The binder covers a surface made mostly of loops on a peptidase C39 domain-containing protein from Rhizobiaceae. This surface offers a nonpolar patch of proline and leucine, charged side chains around it, and a stretch of exposed backbone. The structures here are predicted and every binding outcome is computed from them, with nothing measured.

Target sequence: MSLRQPGQVRFPFHSQLPRDDGCGVRVLQMLTGMTYDQVAAMVDWGERSVHYTRWDDVCRVLRSLGWPIGAPIRTSEWSDIQGVAVVHVDGDHFLLYDSVNRLFYDPGEPEGPAVVTSHTPTSYLTVQPGERAPAR

Starting minibinder, 68 residues: MTAEERRELLAFEFYRRYLEEKGGAGATFSPEEYAAFRRDFLEWYDRQERRRIARFRRRGLLWLLALR

The predicted pose of the binder on its target:
């Protein structure tokens, strides 16, 4: 008898805390294993009074860590996204999507990774976690 | 466990995370700080649930809430 396996959790889950606008920072924590402060220190916040990230912030952090990434791609369909991706949803929020295990790691969902999401993607950036050796 | 019991356990778990991020090893429990944190957490938690439901309702997908 073959039973469908539940989705495998590959990343440590880091939800936002109350009063925390740092969804992009939390996604980067889940990908990198870094602390919140370590990730936040890599972002140029400029005049921002809260830790709301943009794609430029996410991409700059990943590039400075040596991750091979391209540019975000617009989409409105989850089915366009293959592999592991940082996903901008509803034009205002970041989450991490693992299409291989069909799990959504949404920092705004306090109960953990889920097999469904209420969000609709607006753009995404495919990443290659876990297999990459440091360049040095 | 009941929905209320789950909410209370999550509030406490999130307070422990807050302490770890704030102070690292040796961070100490403060009843006054916890009371304020718990209030903020429950307001935030309930807001996330309301927003989730609103997004599903807008998409006509309320039945998916049973799959969480």
């Amino acid at each position: 008898m073959s039973l469908r396996q539940p989705g495998q959790v590959r990343f440590p889950f880091h939800s936002q805390l109350p009063r925390d606008d740092g969804c992009g920072v939390r996604v980067l924590q889940m990908l990198t294993g870094m602390t919140y402060d370590q990730v936040a220190a890599m972002v140029d916040w400029g005049e921002r009074s809260v830790h709301y990230t943009r794609w430029d912030d996410v991409c700059r952090v990943l590039r400075s860590l040596g991750w091979p990434i391209g540019a975000p791609i617009r989409t409105s369909e989850w089915s366009d996204i293959q592999g592991v991706a940082v996903v901008h949803v509803d034009g205002d929020h970041f989450l991490l999507y693992d299409s291989v295990n069909r799990l959504f790691y949404d920092p705004g969902e306090p109960e953990g990774p889920a097999v469904v999401t209420s969000h609709t993607p607006t753009s995404y950036l495919t990443v290659q976690p876990g297999e990459r050796a440091p360049a040095r | 466990m009941t929905a209320e019991e789950r909410r209370e356990l999550l509030a406490f778990e999130f307070y422990r995370r807050y302490l770890e991020e704030k102070g690292g090893a040796g961070a100490t429990f403060s009843p006054e700080e916890y009371a304020a944190f718990r209030r903020d957490f429950l307001e935030w938690y309930d807001r996330q649930e309301r927003r989730r439901i609103a997004r599903f309702r807008r998409r006509g997908l309320l039945w998916l809430l049973a799959l969480r």

On the binder's first helix, Phe14 lies against target Ser15, Leu17 and Pro110, while Arg17 hydrogen-bonds to target Ser15. The second helix sets aromatic rings on target Pro18 and Pro110, then reaches the target's Thr117–His119 loop with Arg55, Phe56 and Arg59. A third helix has little contact. Each trial modifies the baseline, the best design so far.

## Trial 1

If Leu10→Met + Phe14→Tyr + Arg59→Leu is made, the binder is predicted to bind far worse. Binder Met10 adds contact with target Pro110, and Tyr14 hydrogen-bonds to that proline's backbone. However, the leucine side chain cannot replace Arg59's hydrogen bonds to the target's Thr117–His119 backbone, and binder Arg17 releases target Ser15 and Leu17. These losses probably outweigh the gains, and the starting design remains the baseline.

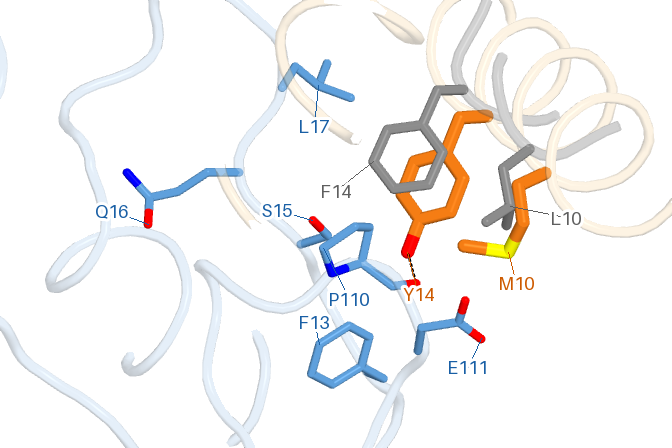
Phe14→Tyr and Leu10→Met near target Ser15, Leu17, Pro110 and Glu111, with old side chains gray, new ones orange and target residues blue. Each close-up shows one of several predicted models, with close polar atoms joined by dashes; some don't hold up in repeat predictions, and the text doesn't count them.

## Trial 2

The Arg52→Lys + Ala54→Glu variant is a weaker predicted binder than the baseline. On the second helix, Lys52 preserves the salt bridge to target Glu109, and position 54 makes no lasting contact either way. Binder Glu49 now sits near that same glutamate, and Trp44 loses target Gly108. Added negative charge near an acidic loop may be the cost.

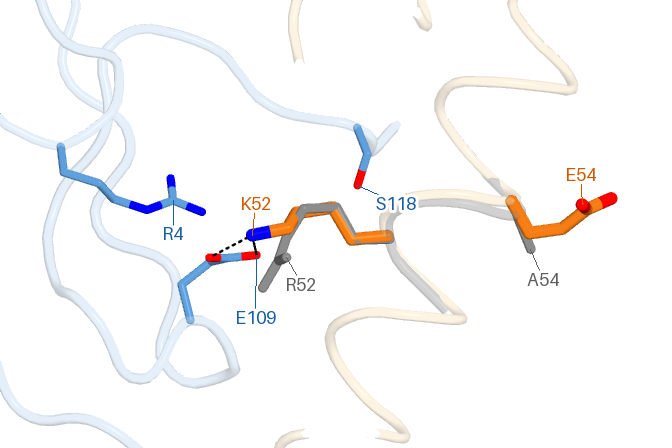
Arg52→Lys and Ala54→Glu with target Arg4, Glu109 and Ser118.

## Trial 3

With Glu49→Arg + Arg52→Lys, computed binding holds about steady. Binder Lys52 again pairs with target Glu109, while Arg49, like the glutamate before it, finds no regular partner. Binder Trp44 loses target Gly108 here too, so that loss is unlikely to explain the previous result. The baseline stays.

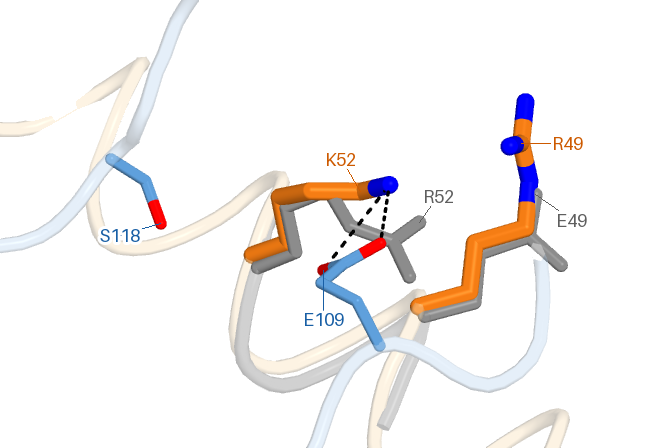
Arg52→Lys and Glu49→Arg with target Glu109 and Ser118.

## Trial 4

If Arg17→Asn + Asp40→Glu is made, binding is expected to be far weaker. Asparagine appears too short to reach target Ser15 and Leu17, so the arginine's hydrogen bonds and packing vanish. Binder Glu40 retains the salt bridge to target Arg19 and adds packing there and on target Pro18, but binder Phe37 leaves that proline. Either substitution could contribute.

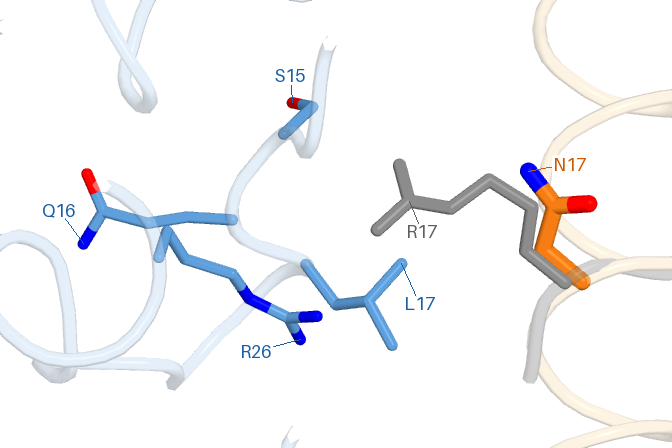
Arg17→Asn with target Ser15, Gln16, Leu17 and Arg26.

## Trial 5

The Leu42→Asn + Trp44→Phe + Arg52→Lys variant is a stronger predicted binder than the baseline. In the middle of the second helix, Phe44 covers target Gln16, Pro18 and Pro110 as tryptophan did, giving up Gly108. Binder Lys52 keeps the salt bridge, and position 42 stays out of contact. Elsewhere, binder Leu10 gains target Pro110, and binder Asp40 settles against target Pro18 as binder Phe41 withdraws.

A smaller ring may fit better between the prolines, although no substitution is tested alone. All three are carried forward as the new baseline.

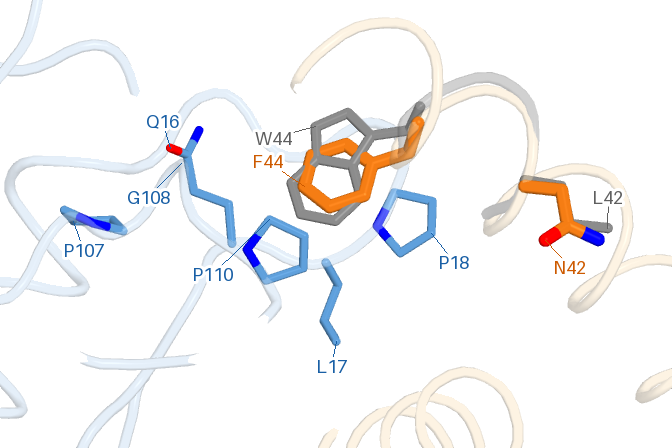
Trp44→Phe and Leu42→Asn with target Gln16, Pro18, Gly108 and Pro110.

## Trial 6

With Glu32→Ala + Tyr34→Phe + Trp63→His, modelled binding stays about level. None of these positions, on the second and third helices, engages the target consistently before or after, which probably explains their tolerance. Binder Phe41 regains target Pro18 while Leu10 loses target Glu111. The substitutions are not kept.

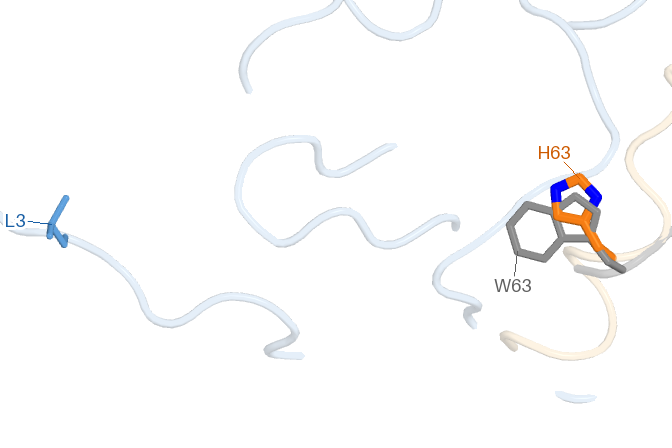
Trp63→His with target Leu3.

## Trial 7

If Leu10→Val + Arg55→Glu + Leu67→Phe is made, the binder is predicted to bind far worse. Binder Val10 maintains contact with target Pro110 and Glu111, and Phe67 gains packing and a backbone hydrogen bond with target Leu3. Binder Glu55 still touches target Ser118 but lacks the arginine's hydrogen bonds to Ser118 and His119. Replacing a long, positive donor with a shorter, negative acceptor is the likeliest cause.

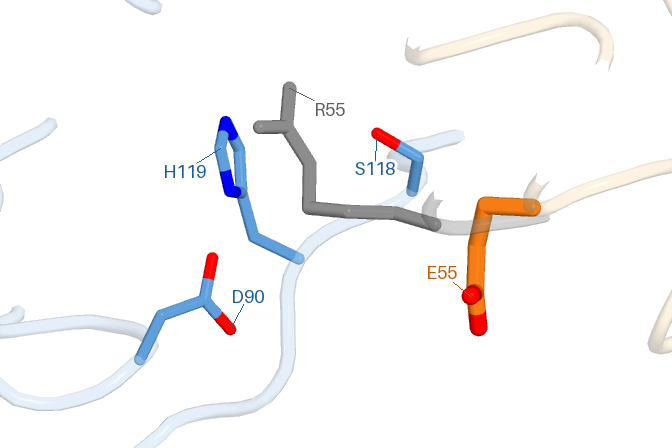
Arg55→Glu with target Asp90, Ser118 and His119.

## Trial 8

The Glu20→Asp + Phe56→Leu variant is little different from the baseline in computed binding. Binder position 20 remains unengaged. Leu56 still rests on target Ser118 but no longer on Thr117, whose backbone also loses its hydrogen bond from binder Arg59. Contact with that threonine thus seems dispensable when the neighbouring contacts survive. The baseline is unchanged.

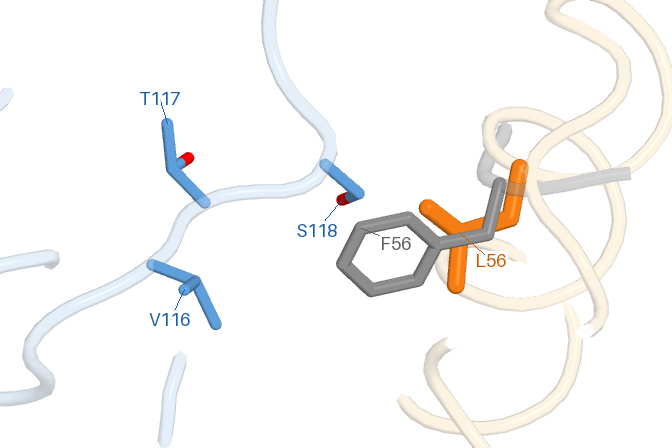
Phe56→Leu with target Val116, Thr117 and Ser118.

## Trial 9

With Phe14→Ile + Phe56→Tyr + Trp63→Tyr, predicted binding deteriorates. Binder Tyr56 preserves the packing on target Thr117 and Ser118, and position 63 stays free. Ile14, however, only grazes target Ser15, Leu17 and Pro110, suggesting that a branched side chain cannot fill the space of the flat ring. Binder Tyr18 replaces Arg17 against target Leu17, and Phe41 reaches target Pro110, apparently without compensating.

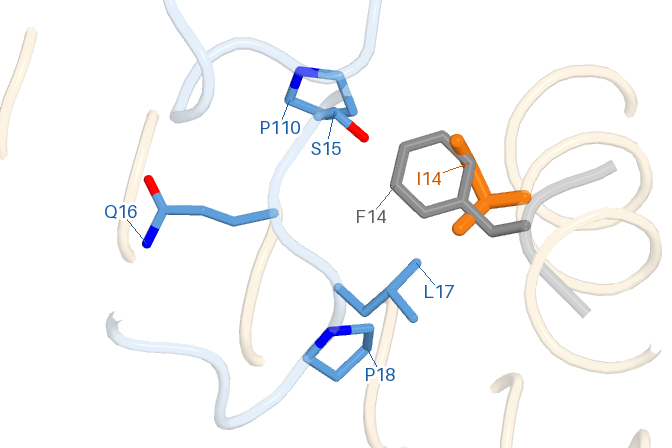
Phe14→Ile with target Ser15, Leu17 and Pro110.

## Trial 10

If Arg17→Tyr + Phe44→Gln + Lys52→Met is made, far weaker binding is expected. The variant cannot be placed reliably on the target, so only the old contacts can guide an explanation. The binder gives up the arginine bonded to target Ser15, the ring between target Pro18 and Pro110, and the charge paired with target Glu109. Their separate costs are unknown.

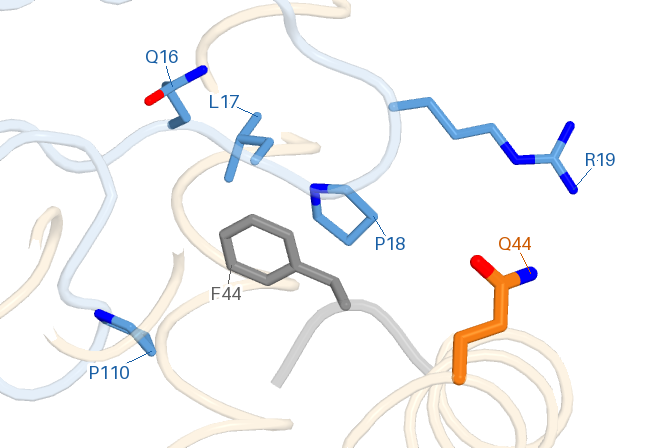
Phe44→Gln, overlaid on the baseline's pose, with target Gln16, Pro18 and Pro110.

## Trial 11

The Phe14→Gln + Asp40→Glu + Leu64→Phe variant is a much weaker binder in the prediction. Binder Gln14 hydrogen-bonds to target Ser15 but loses the ring's packing. Glu40 keeps the salt bridge to target Arg19 while leaving Pro18, and binder position 64 loses its faint contact with target Val116.

The whole binder shifts, separating Phe44 from target Gln16 and breaking Arg59's bonds to target Thr117 and Ser118. The ring at position 14 may therefore help seat both main helices.

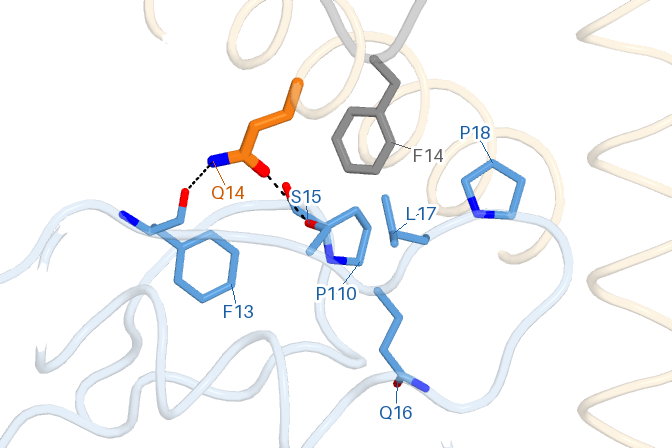
Phe14→Gln with target Ser15, Gln16, Leu17 and Pro110.

## Trial 12

With Phe41→Val + Arg59→Tyr + Leu67→Glu, computed binding deteriorates sharply. No dependable bound arrangement emerges. In the baseline, binder Phe41 and Leu67 only brush the target, whereas Arg59 bonds to the target's Thr117–His119 backbone. Tyrosine cannot reproduce arginine's spread of hydrogen-bond donors, a plausible cause, though the other substitutions might disturb the binder's own fold.

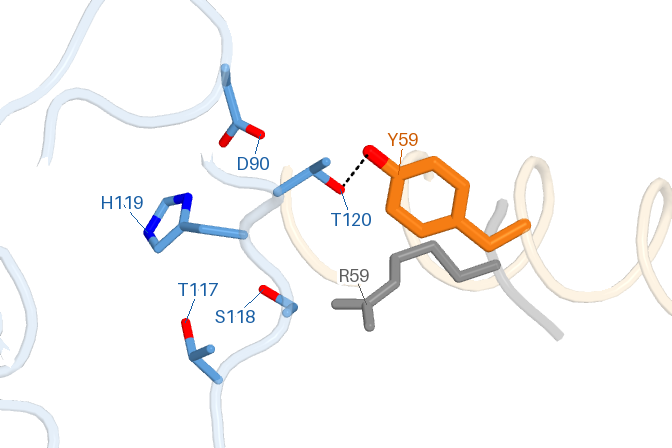
Arg59→Tyr with target Thr117, Ser118 and His119.

## Trial 13

If Asp40→Glu + Lys52→Arg + Leu67→Arg is made, the binder is predicted to bind far worse. Its placement is uncertain, so contacts do not explain the result. Binder Arg52 merely restores the original partner of target Glu109. Suspicion falls instead on the longer acid facing target Pro18 and Arg19, or on the new charge where leucine skims target Leu3 in the baseline.

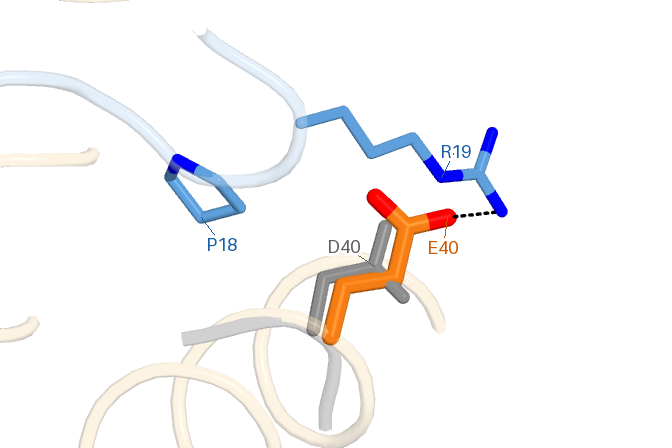
Asp40→Glu with target Pro18 and Arg19.

## Trial 14

The Lys52→Met + Phe56→Tyr variant roughly matches the baseline in modelled binding. Uncharged Met52 loses the salt bridge to target Glu109 and only brushes target Ser118, while Tyr56 packs as phenylalanine does. Binder Glu49 also no longer lies close to target Glu109. Either the bridge contributes little or reduced repulsion offsets its loss. Neither substitution is carried forward.

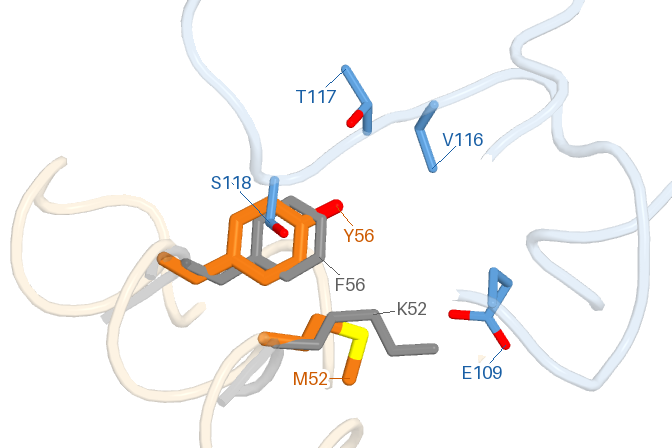
Phe56→Tyr and Lys52→Met with target Glu109, Thr117 and Ser118.

## Trial 15

With Phe37→Ser + Arg55→Ala, predicted binding falls steeply. The complex is too uncertain for new contacts to be read. Serine is a small, polar replacement for the ring on target Pro18, and alanine's side chain cannot hydrogen-bond to target Ser118 or His119. The second helix probably loses support at two distant points.

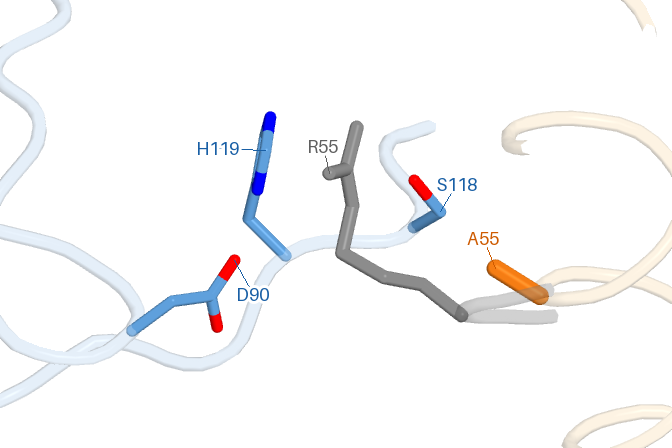
Arg55→Ala with target Asp90, Ser118 and His119.

## Trial 16

If Phe56→His + Arg59→His + Leu67→Trp is made, binding is expected to be much poorer. Again the binder finds no well-defined position. Both histidines replace residues that hold the target's Thr117–His119 loop, while tryptophan adds bulk to the third helix. Histidine is shorter than arginine and mostly neutral, so position 59 is a reasonable suspect, especially as position 56 tolerates leucine and tyrosine.

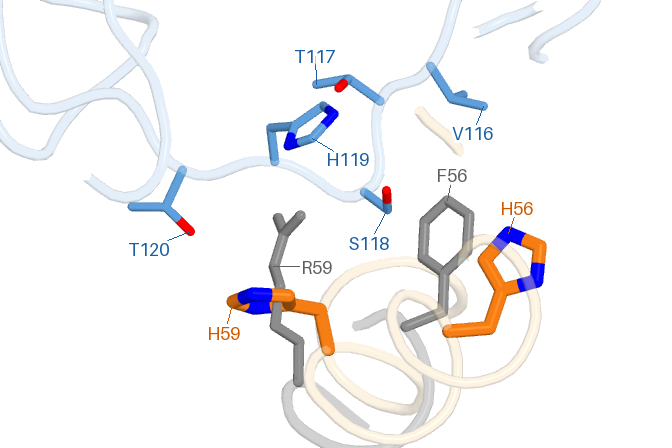
Arg59→His and Phe56→His, overlaid on the baseline's pose, with target Thr117, Ser118 and His119.

## Trial 17

The Leu61→Glu + Trp63→His variant is a stronger predicted binder than the baseline. Neither third-helix position holds a lasting target contact before or after, but binder Leu67 now rests against target Val116. A more polar helix surface may help turn that leucine toward the target. Trp63→His brings no gain in trial 6, which hints at Glu61 without isolating it. Both substitutions are kept.

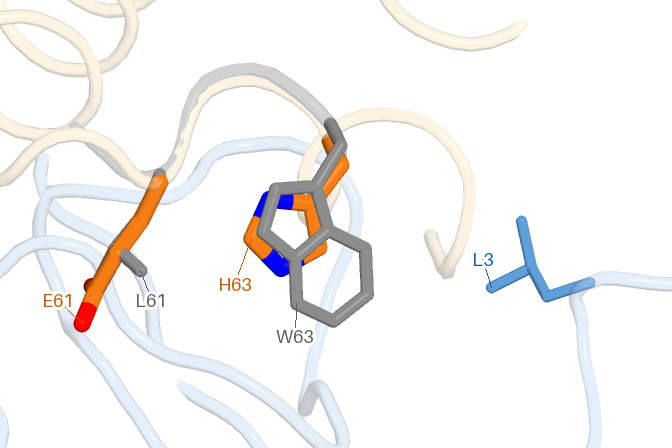
Trp63→His and Leu61→Glu with target Leu3.

## The resulting design

The best design overall comes from trial 17. It carries Leu42→Asn + Trp44→Phe + Arg52→Lys + Leu61→Glu + Trp63→His and is predicted to bind better than the start.

Final sequence: MTAEERRELLAFEFYRRYLEEKGGAGATFSPEEYAAFRRDFNEFYDRQERRKIARFRRRGELHLLALR

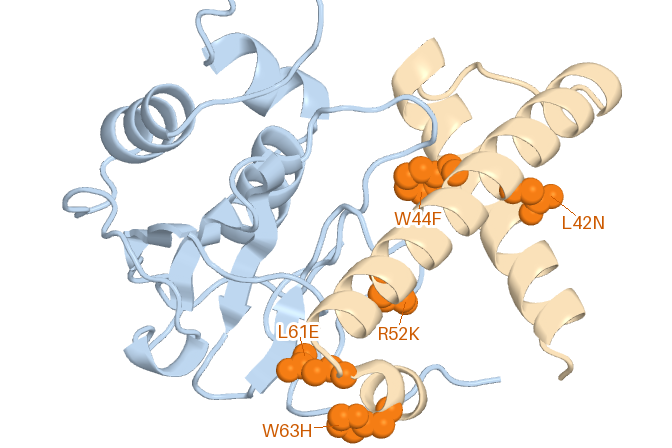
The whole final complex, with the target pale blue, the binder pale orange and side chains that differ from the start as orange spheres.

## What this target wants from a binder

The predictions favor aromatic rings over the target's Leu17, Pro18 and Pro110, supplied by binder Phe14, Phe37, Phe44 and Tyr45. They also favor long hydrogen-bond donors: binder Arg17 for target Ser15, and binder Arg55 and Arg59 for the target's Thr117–His119 loop. Every variant replacing Phe14 or one of these arginines has weaker computed binding, though always alongside other substitutions.

Around this core, the modelled binder matches charges, with Arg6 facing target Glu111, Glu21 facing target Arg26, Asp40 facing target Arg19, and Arg68 facing target Glu109 and Glu111. Binder position 52 can do without its charge, and position 56 accepts leucine or tyrosine. Polar residues at noncontacting positions 42, 61 and 63 accompany the predicted gains.

The predictions argue against replacing Arg17, Arg55 or Arg59, putting polar side chains in place of the central rings, or lengthening Asp40 to glutamate, a change seen only in much poorer variants. They favor preserving the rings and arginines together over trading any of them for a new contact elsewhere.